Substitutions in a minibinder against a phage integrase domain protein

The target is a phage integrase N-terminal domain-containing protein from Enterobacterales.

Target sequence: MGKLGGEMKALAKHCGGSHKTVNDRIHIVQRFDHHLRVLNVHIQRVAQIKVRYIESYIHERLAQGIGKRTLQNEMASLRAVLQQAGRKQVAEHEWLTNKSLGLAGASRSGTRQAITPEHYHHVLETARMKD

Starting binder: MSDKEIAKEYGERMNDLLDNAKDKKKRRKQAFKIARELKEKVGPEKAEKYMKKIEKLEKKKGGSPDLWQAKKIFDQLVNELKSQ

Predicted complex (target, then binder):
């Protein structure tokens, strides 16, 4: 775990909560840190985290088929860590709302007219390749 | 300028745009423009397989997920050009 991952882990512990909540938060920040390493983003401090890094993380997770509610919970953890670090401007950025990230219920936003749970997941597929 | 240097310049321009844009629709439009300019600078032979995918994504009405898929492909092109 690199220097950024270590700082985020320490912050995740300071946000409080149950042992399970802290463990979940730690796993989330470790996964985010790994995402940045895969992208060759070599930042070492939470102060260097940019909005687009979080956007790219969420969209990569969506492309992997991770559910929207799970990613809403992951965003809550990432926001908590960012707020603990004094990065409120990033944590509350208008482009990192659940709506802006595409994490709002896709079946309620018109895909219910297509009547299937597959439409819920097809928001991601339409974003990838099809129209 | 070598293709390596061009790729570095355009990679930096893309990241700067994504970080500093003030309007989400304009950010999307300008991001795809930067990708097309890279293709024009390095020639279609080197960029063709990547740009076909990026151009298809530009024509979709998908919004943010299309942009981030295109960014991933754009970065693959940039990395390939820098490794040559």
């Amino acid at each position: 775990m690199g220097k950024l991952g270590g700082e985020m882990k320490a912050l995740a512990k300071h946000c409080g909560g149950s042992h399970k909540t802290v463990n979940d938060r730690i796993h989330i920040v470790q996964r985010f840190d790994h995402h940045l390493r895969v992208l060759n983003v070599h930042i070492q401090r939470v102060a260097q985290i940019k909005v687009r890094y979080i956007e790219s993380y969420i969209h990569e997770r969506l492309a992997q088929g991770i559910g929207k509610r799970t990613l809403q919970n992951e965003m809550a953890s990432l926001r908590a860590v960012l707020q603990q670090a004094g990065r409120k401007q990033v944590a509350e950025h208008e482009w990192l709302t659940n709506k802006s990230l595409g994490l709002a219920g896709a079946s309620r936003s018109g895909t219910r007219q297509a009547i299937t749970p597959e439409h819920y997941h097809h928001v991601l597929e339409t974003a990838r390749m099809k129209d | 300028m070598s293709d390596k240097e061009i790729a570095k310049e355009y990679g930096e321009r893309m990241n700067d745009l994504l970080d500093n844009a003030k309007d989400k629709k304009k950010r999307r439009k300008q991001a795809f423009k930067i990708a097309r300019e890279l293709k024009e600078k390095v020639g279609p032979e080197k960029a063709e397989k990547y740009m076909k995918k990026i151009e298809k994504l530009e024509k979709k009405k998908g919004g943010s997920p299309d942009l981030w898929q295109a960014k991933k492909i754009f970065d693959q092109l940039v990395n390939e050009l820098k490794s040559q």

However plausible they look, all structures and binding effects here are computed rather than measured.

The first design makes D23N in the starting binder, at a loop aspartate that just grazes target Trp95. With this substitution, the binder may well bind more avidly, the prediction says. The pose shifts, but Asn23 makes the same glancing contact, so the contacts do not explain the gain. This design becomes the template, the best so far, on which further substitutions are made.

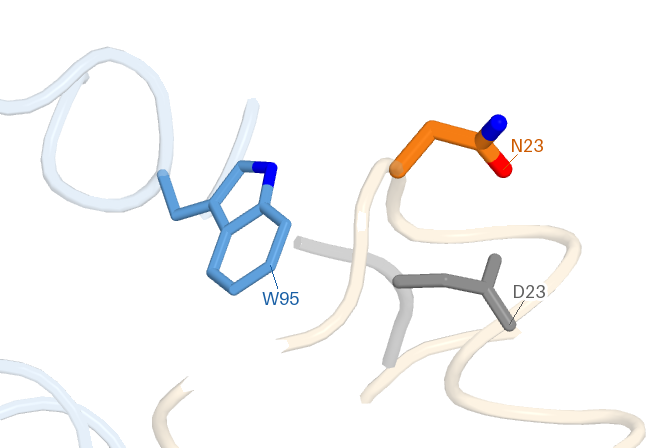
D23N beside target Trp95, with the old side chain gray, the new one orange and target residues blue. Throughout, dashed lines are the polar contacts of just the one model drawn; some don't hold up in repeat predictions, and the text doesn't count them.

W68Q replaces a tryptophan in binder helix 4 that lies against target Arg52, Glu55, Ser56 and His59. The computed call on binding is strongly unfavorable. In a shifted pose, Gln68 meets target Leu39, Val41, Tyr53 and Ser56 and hydrogen-bonds to Arg52. New contacts form elsewhere, but binder Asn15 and Asp19 stop packing against that arginine. Polar bonds apparently cannot make up for a broad aromatic face.

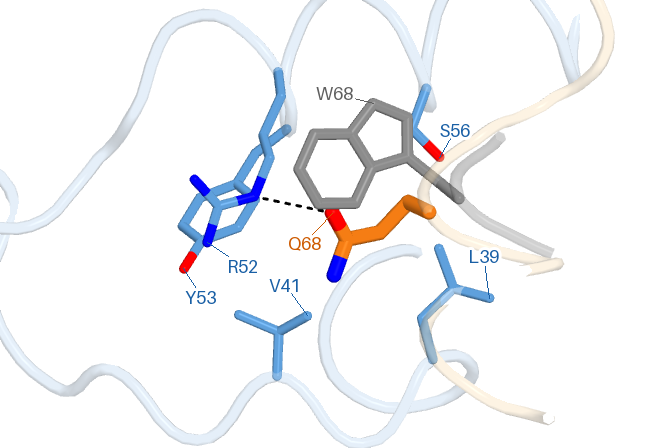
W68Q, with the old binder superposed on the new pose, near target Leu39, Val41, Arg52, Tyr53 and Ser56.

R27K alters a helix 2 arginine that forms a salt bridge with target Glu55 and rests on Trp95. As a result, much predicted affinity is lost. The pose shifts, yet lysine keeps both contacts, leaving no obvious cause. Perhaps the flat guanidinium group fits between a carboxylate and an indole better than an amine does.

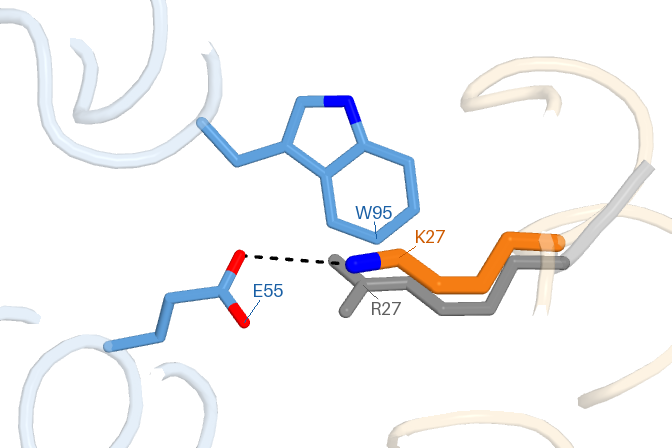
R27K with target Glu55 and Trp95.

D19Q neutralizes the helix 1 aspartate that pairs with target Lys50 and Arg52. With it, the binder is expected to bind far less avidly. It can no longer be placed reliably on the target, probably because an uncharged amide cannot sustain those salt bridges.

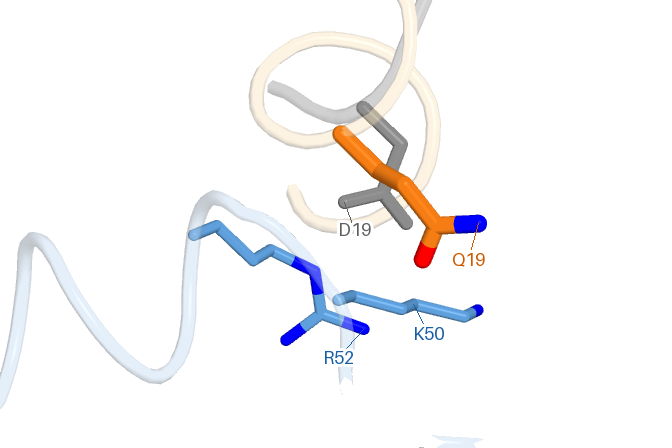
D19Q, overlaid on the template's pose, with target Lys50 and Arg52.

W68L/D75W/Q76S changes the tryptophan lying along target Arg52 to His59, plus two helix 4 residues with no lasting target contact. The prediction for binding is unfavorable. The binder docks differently, with Leu68 against target Trp95 and Ser100, Trp75 brushing target His122, and Ser76 free. Losing the ring may be responsible, but the substitutions cannot be separated.

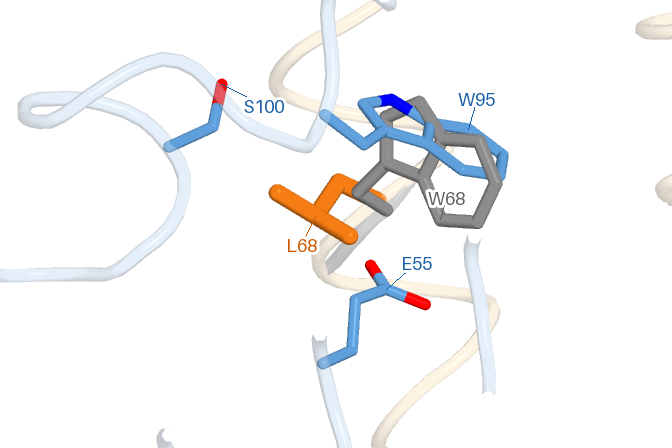
W68L, with the old binder superposed on the new pose, near target Glu55, Trp95 and Ser100.

N15D puts a charge on the helix 1 asparagine that leans on target Arg52. Modelled affinity falls as a result. Asp15 still touches the arginine in a shifted pose, and binder Asp19 adds packing against target Lys50. An acid beside an arginine looks attractive, but no new salt bridge appears, so it may lose water without compensation.

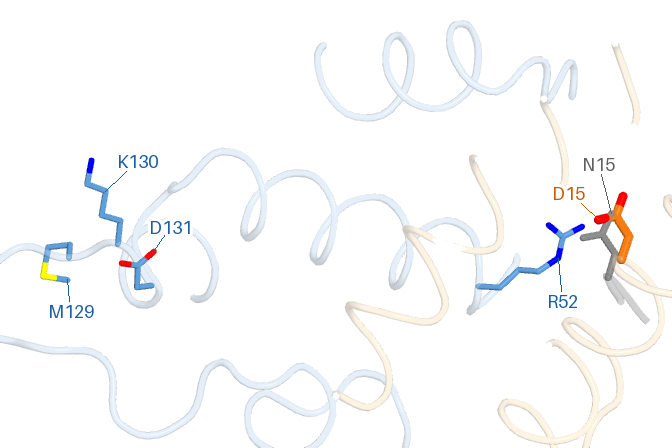
N15D with target Arg52, Met129, Lys130 and Asp131.

K24M replaces a helix 2 lysine that lies on target Trp95 and hydrogen-bonds to Ser100. With methionine, the binder is predicted to hold the target more tightly. Met24 keeps the tryptophan contact and gives up the hydrogen bonding, while the pose shifts and binder Ser64 gains a hydrogen bond to target His59. A flexible nonpolar chain probably suits the indole better than a charged one. The template now carries D23N/K24M.

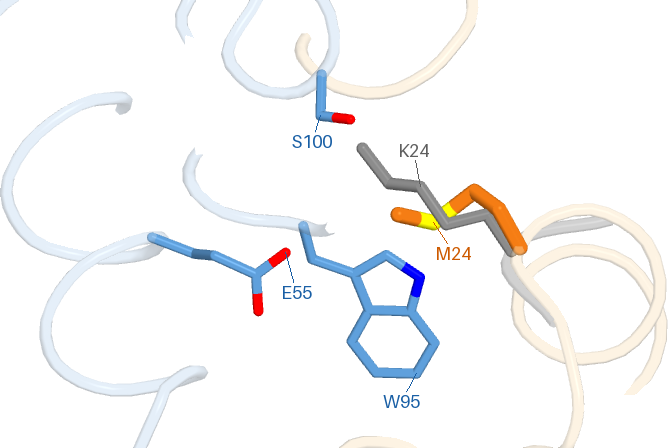
K24M with target Glu55, Trp95 and Ser100.

N15Q lengthens the binder amide next to target Arg52 by one methylene. The computed verdict on binding is heavily unfavorable, and no dependable pose emerges. Taken with N15D, this suggests that both length and neutrality matter here.

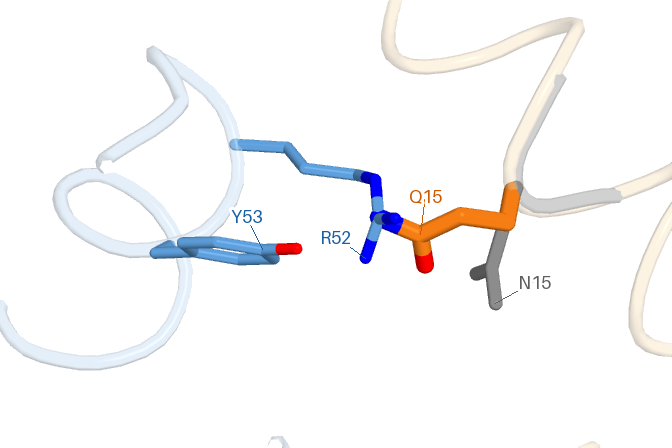
N15Q, overlaid on the template's pose, with target Arg52 and Tyr53.

D19P/R27Q/S64I changes the binder's salt-bridge partners for target Lys50, Arg52 and Glu55, along with the serine bonded to target His59. The result is a steep loss of predicted affinity, with no trustworthy placement. Removing the charges and putting proline in a helix could each do harm, though neither is isolated here.

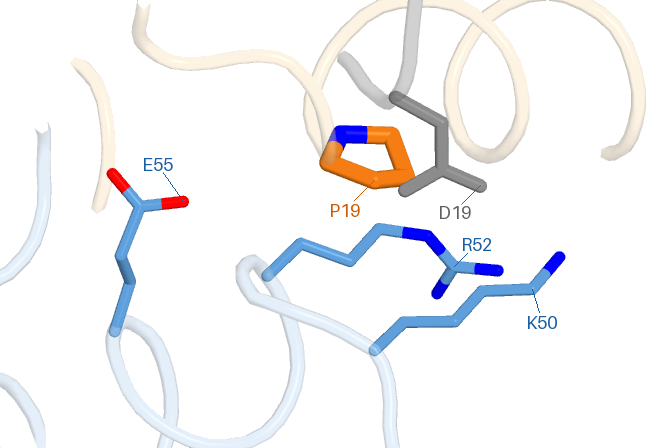
D19P, overlaid on the template's pose, with target Lys50, Arg52 and Glu55.

R27K returns, now alongside binder Met24, at the arginine that still contacts target Glu55 and Trp95. With lysine, the binder may well bind less avidly, according to the prediction. Both contacts again survive, which hints that arginine's shape contributes something beyond its charge.

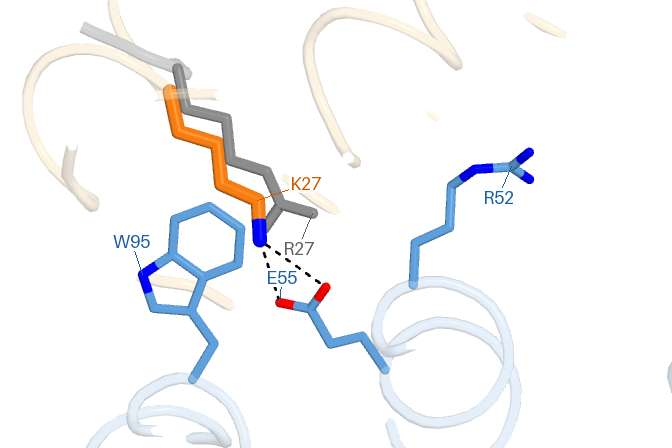
R27K with target Arg52, Glu55 and Trp95.

L18I/M24I/R27N alters three binder residues around target Trp95: the leucine skims it and Arg52, the methionine rests on it, and the arginine also pairs with target Glu55. The call on predicted binding is strongly unfavorable, and the docking is uncertain. Asparagine cannot keep the salt bridge, and branched isoleucines may fit these helices poorly, but their shares are unknown.

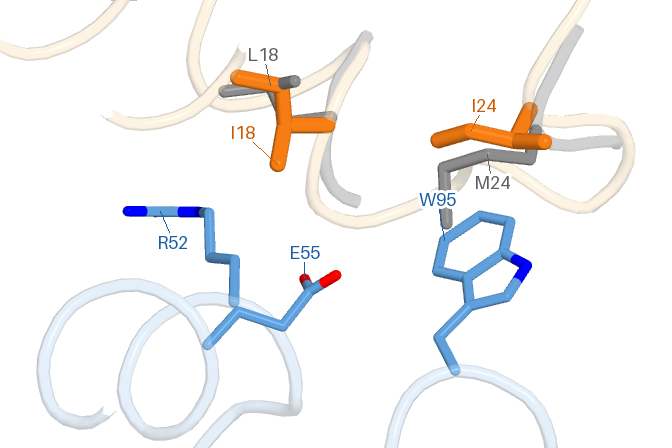
M24I and L18I, overlaid on the template's pose, with target Arg52, Glu55 and Trp95.

L18K changes only that helix 1 leucine at the edge of target Arg52 and Trp95. Computed affinity drops sharply as a result, and no convincing complex forms. Lysine may repel the target arginine or unsettle the binder's own packing.

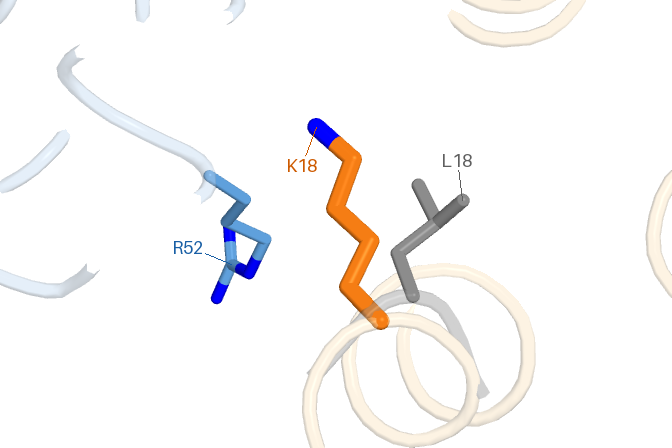
L18K, overlaid on the template's pose, with target Arg52.

K72Y replaces the helix 4 lysine that pairs with target Glu60. With tyrosine, the binder is expected to bind much as before. Tyr72 lies against target His59 and Glu60 and hydrogen-bonds to the backbone of Ser56 and Glu60, which seems an even trade for the salt bridge. The template keeps its lysine.

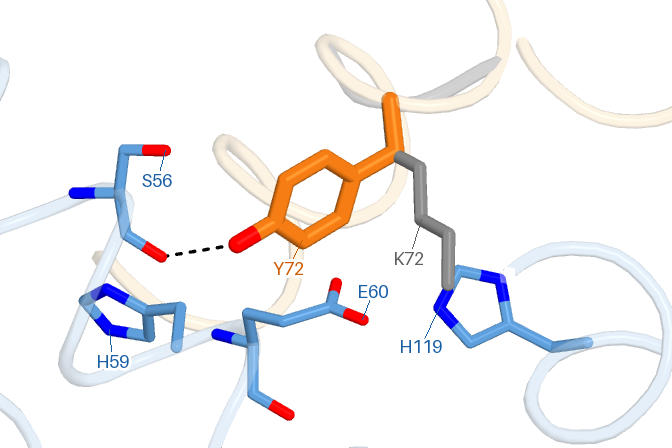
K72Y, with the old binder superposed on the new pose, near target Ser56, His59, Glu60 and His119.

K60A/P65R/W68F changes a helix 3 lysine with no persistent target contact, a proline against target His59, and the tryptophan spanning target Arg52, Glu55, Ser56 and His59. The computed call on binding is favorable. Ala60 stays out of the interface, Arg65 and Phe68 keep their predecessors' partners, and binder Lys71 comes near the like-charged target Arg52. A smaller ring seems sufficient for this patch, although no single substitution can take the credit. All three enter the template.

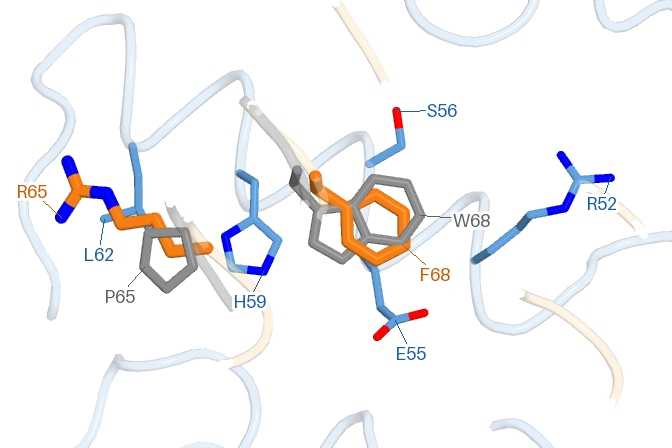
W68F and P65R with target Arg52, Glu55, Ser56, His59 and Leu62.

M24P/R27M/F68H replaces both helix 2 residues on target Trp95, including the partner of target Glu55, and the phenylalanine along target Arg52 to His59. As a result, a great deal of predicted affinity is lost. The binder sits differently, with Pro24 and Met27 disengaged and His68 touching target Trp95 and hydrogen-bonding to Glu55. Disturbing two anchoring regions together probably undoes the original arrangement.

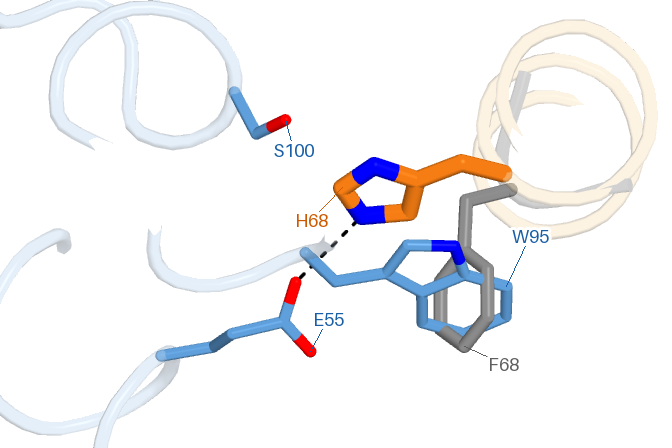
F68H, with the old binder superposed on the new pose, near target Glu55, Trp95 and Ser100.

D19E lengthens the binder acid that bridges target Lys50 and Arg52. With glutamate, the binder is predicted to bind far less avidly. Glu19 keeps the salt bridge to target Arg52, hydrogen-bonds to the backbone of Val51 and Arg52, and touches Lys50 and Val51, but the Lys50 salt bridge is gone. Aspartate's shorter reach apparently lets it serve both charges.

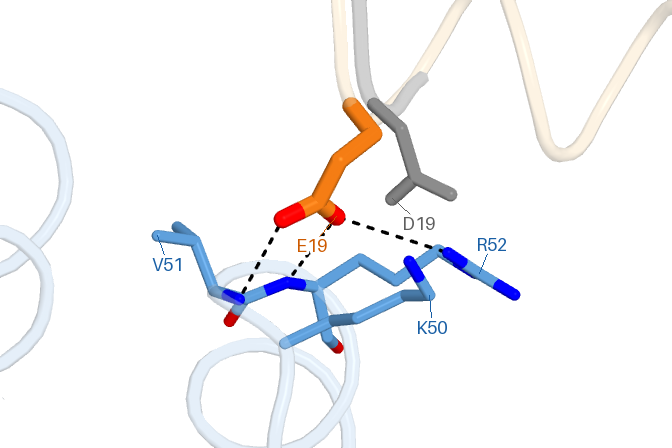
D19E with target Lys50, Val51 and Arg52.

The best design overall carries D23N/K24M/K60A/P65R/W68F. It is predicted to bind far better than the starting binder, with a confidently modelled interface.

Final binder: MSDKEIAKEYGERMNDLLDNAKNMKKRRKQAFKIARELKEKVGPEKAEKYMKKIEKLEKAKGGSRDLFQAKKIFDQLVNELKSQ

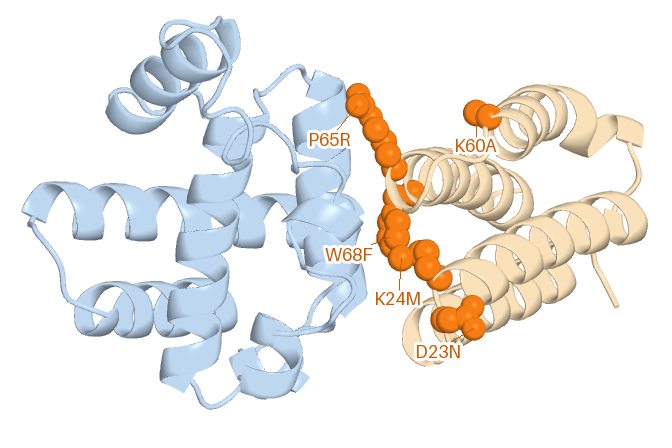
The final complex, with the target pale blue, the binder pale orange and side chains that differ from the start as orange spheres.

The predictions favor a binder that meets this target's charges with side chains of particular shapes: Asp19 for target Lys50 and Arg52, and Arg27 for target Glu55 and Trp95. Beside target Arg52, they prefer the binder's short, neutral Asn15 and nonpolar Leu18. They also favor methionine at binder position 24 against target Trp95, asparagine at 23, and a hydrophobic aromatic ring at 68 along the target helix from Arg52 to His59. Phenylalanine serves there in company with binder Ala60 and Arg65, while binder Ser64 hydrogen-bonds to target His59. Position 72, facing target Glu60, accepts lysine or tyrosine.

They argue against neutralizing or lengthening binder Asp19, exchanging Arg27 even for lysine, charging or extending Asn15, putting lysine at 18, or replacing the ring at 68 with glutamine. Prolines in binder helices 1 and 2 also look best avoided, though they appear only together with other substitutions.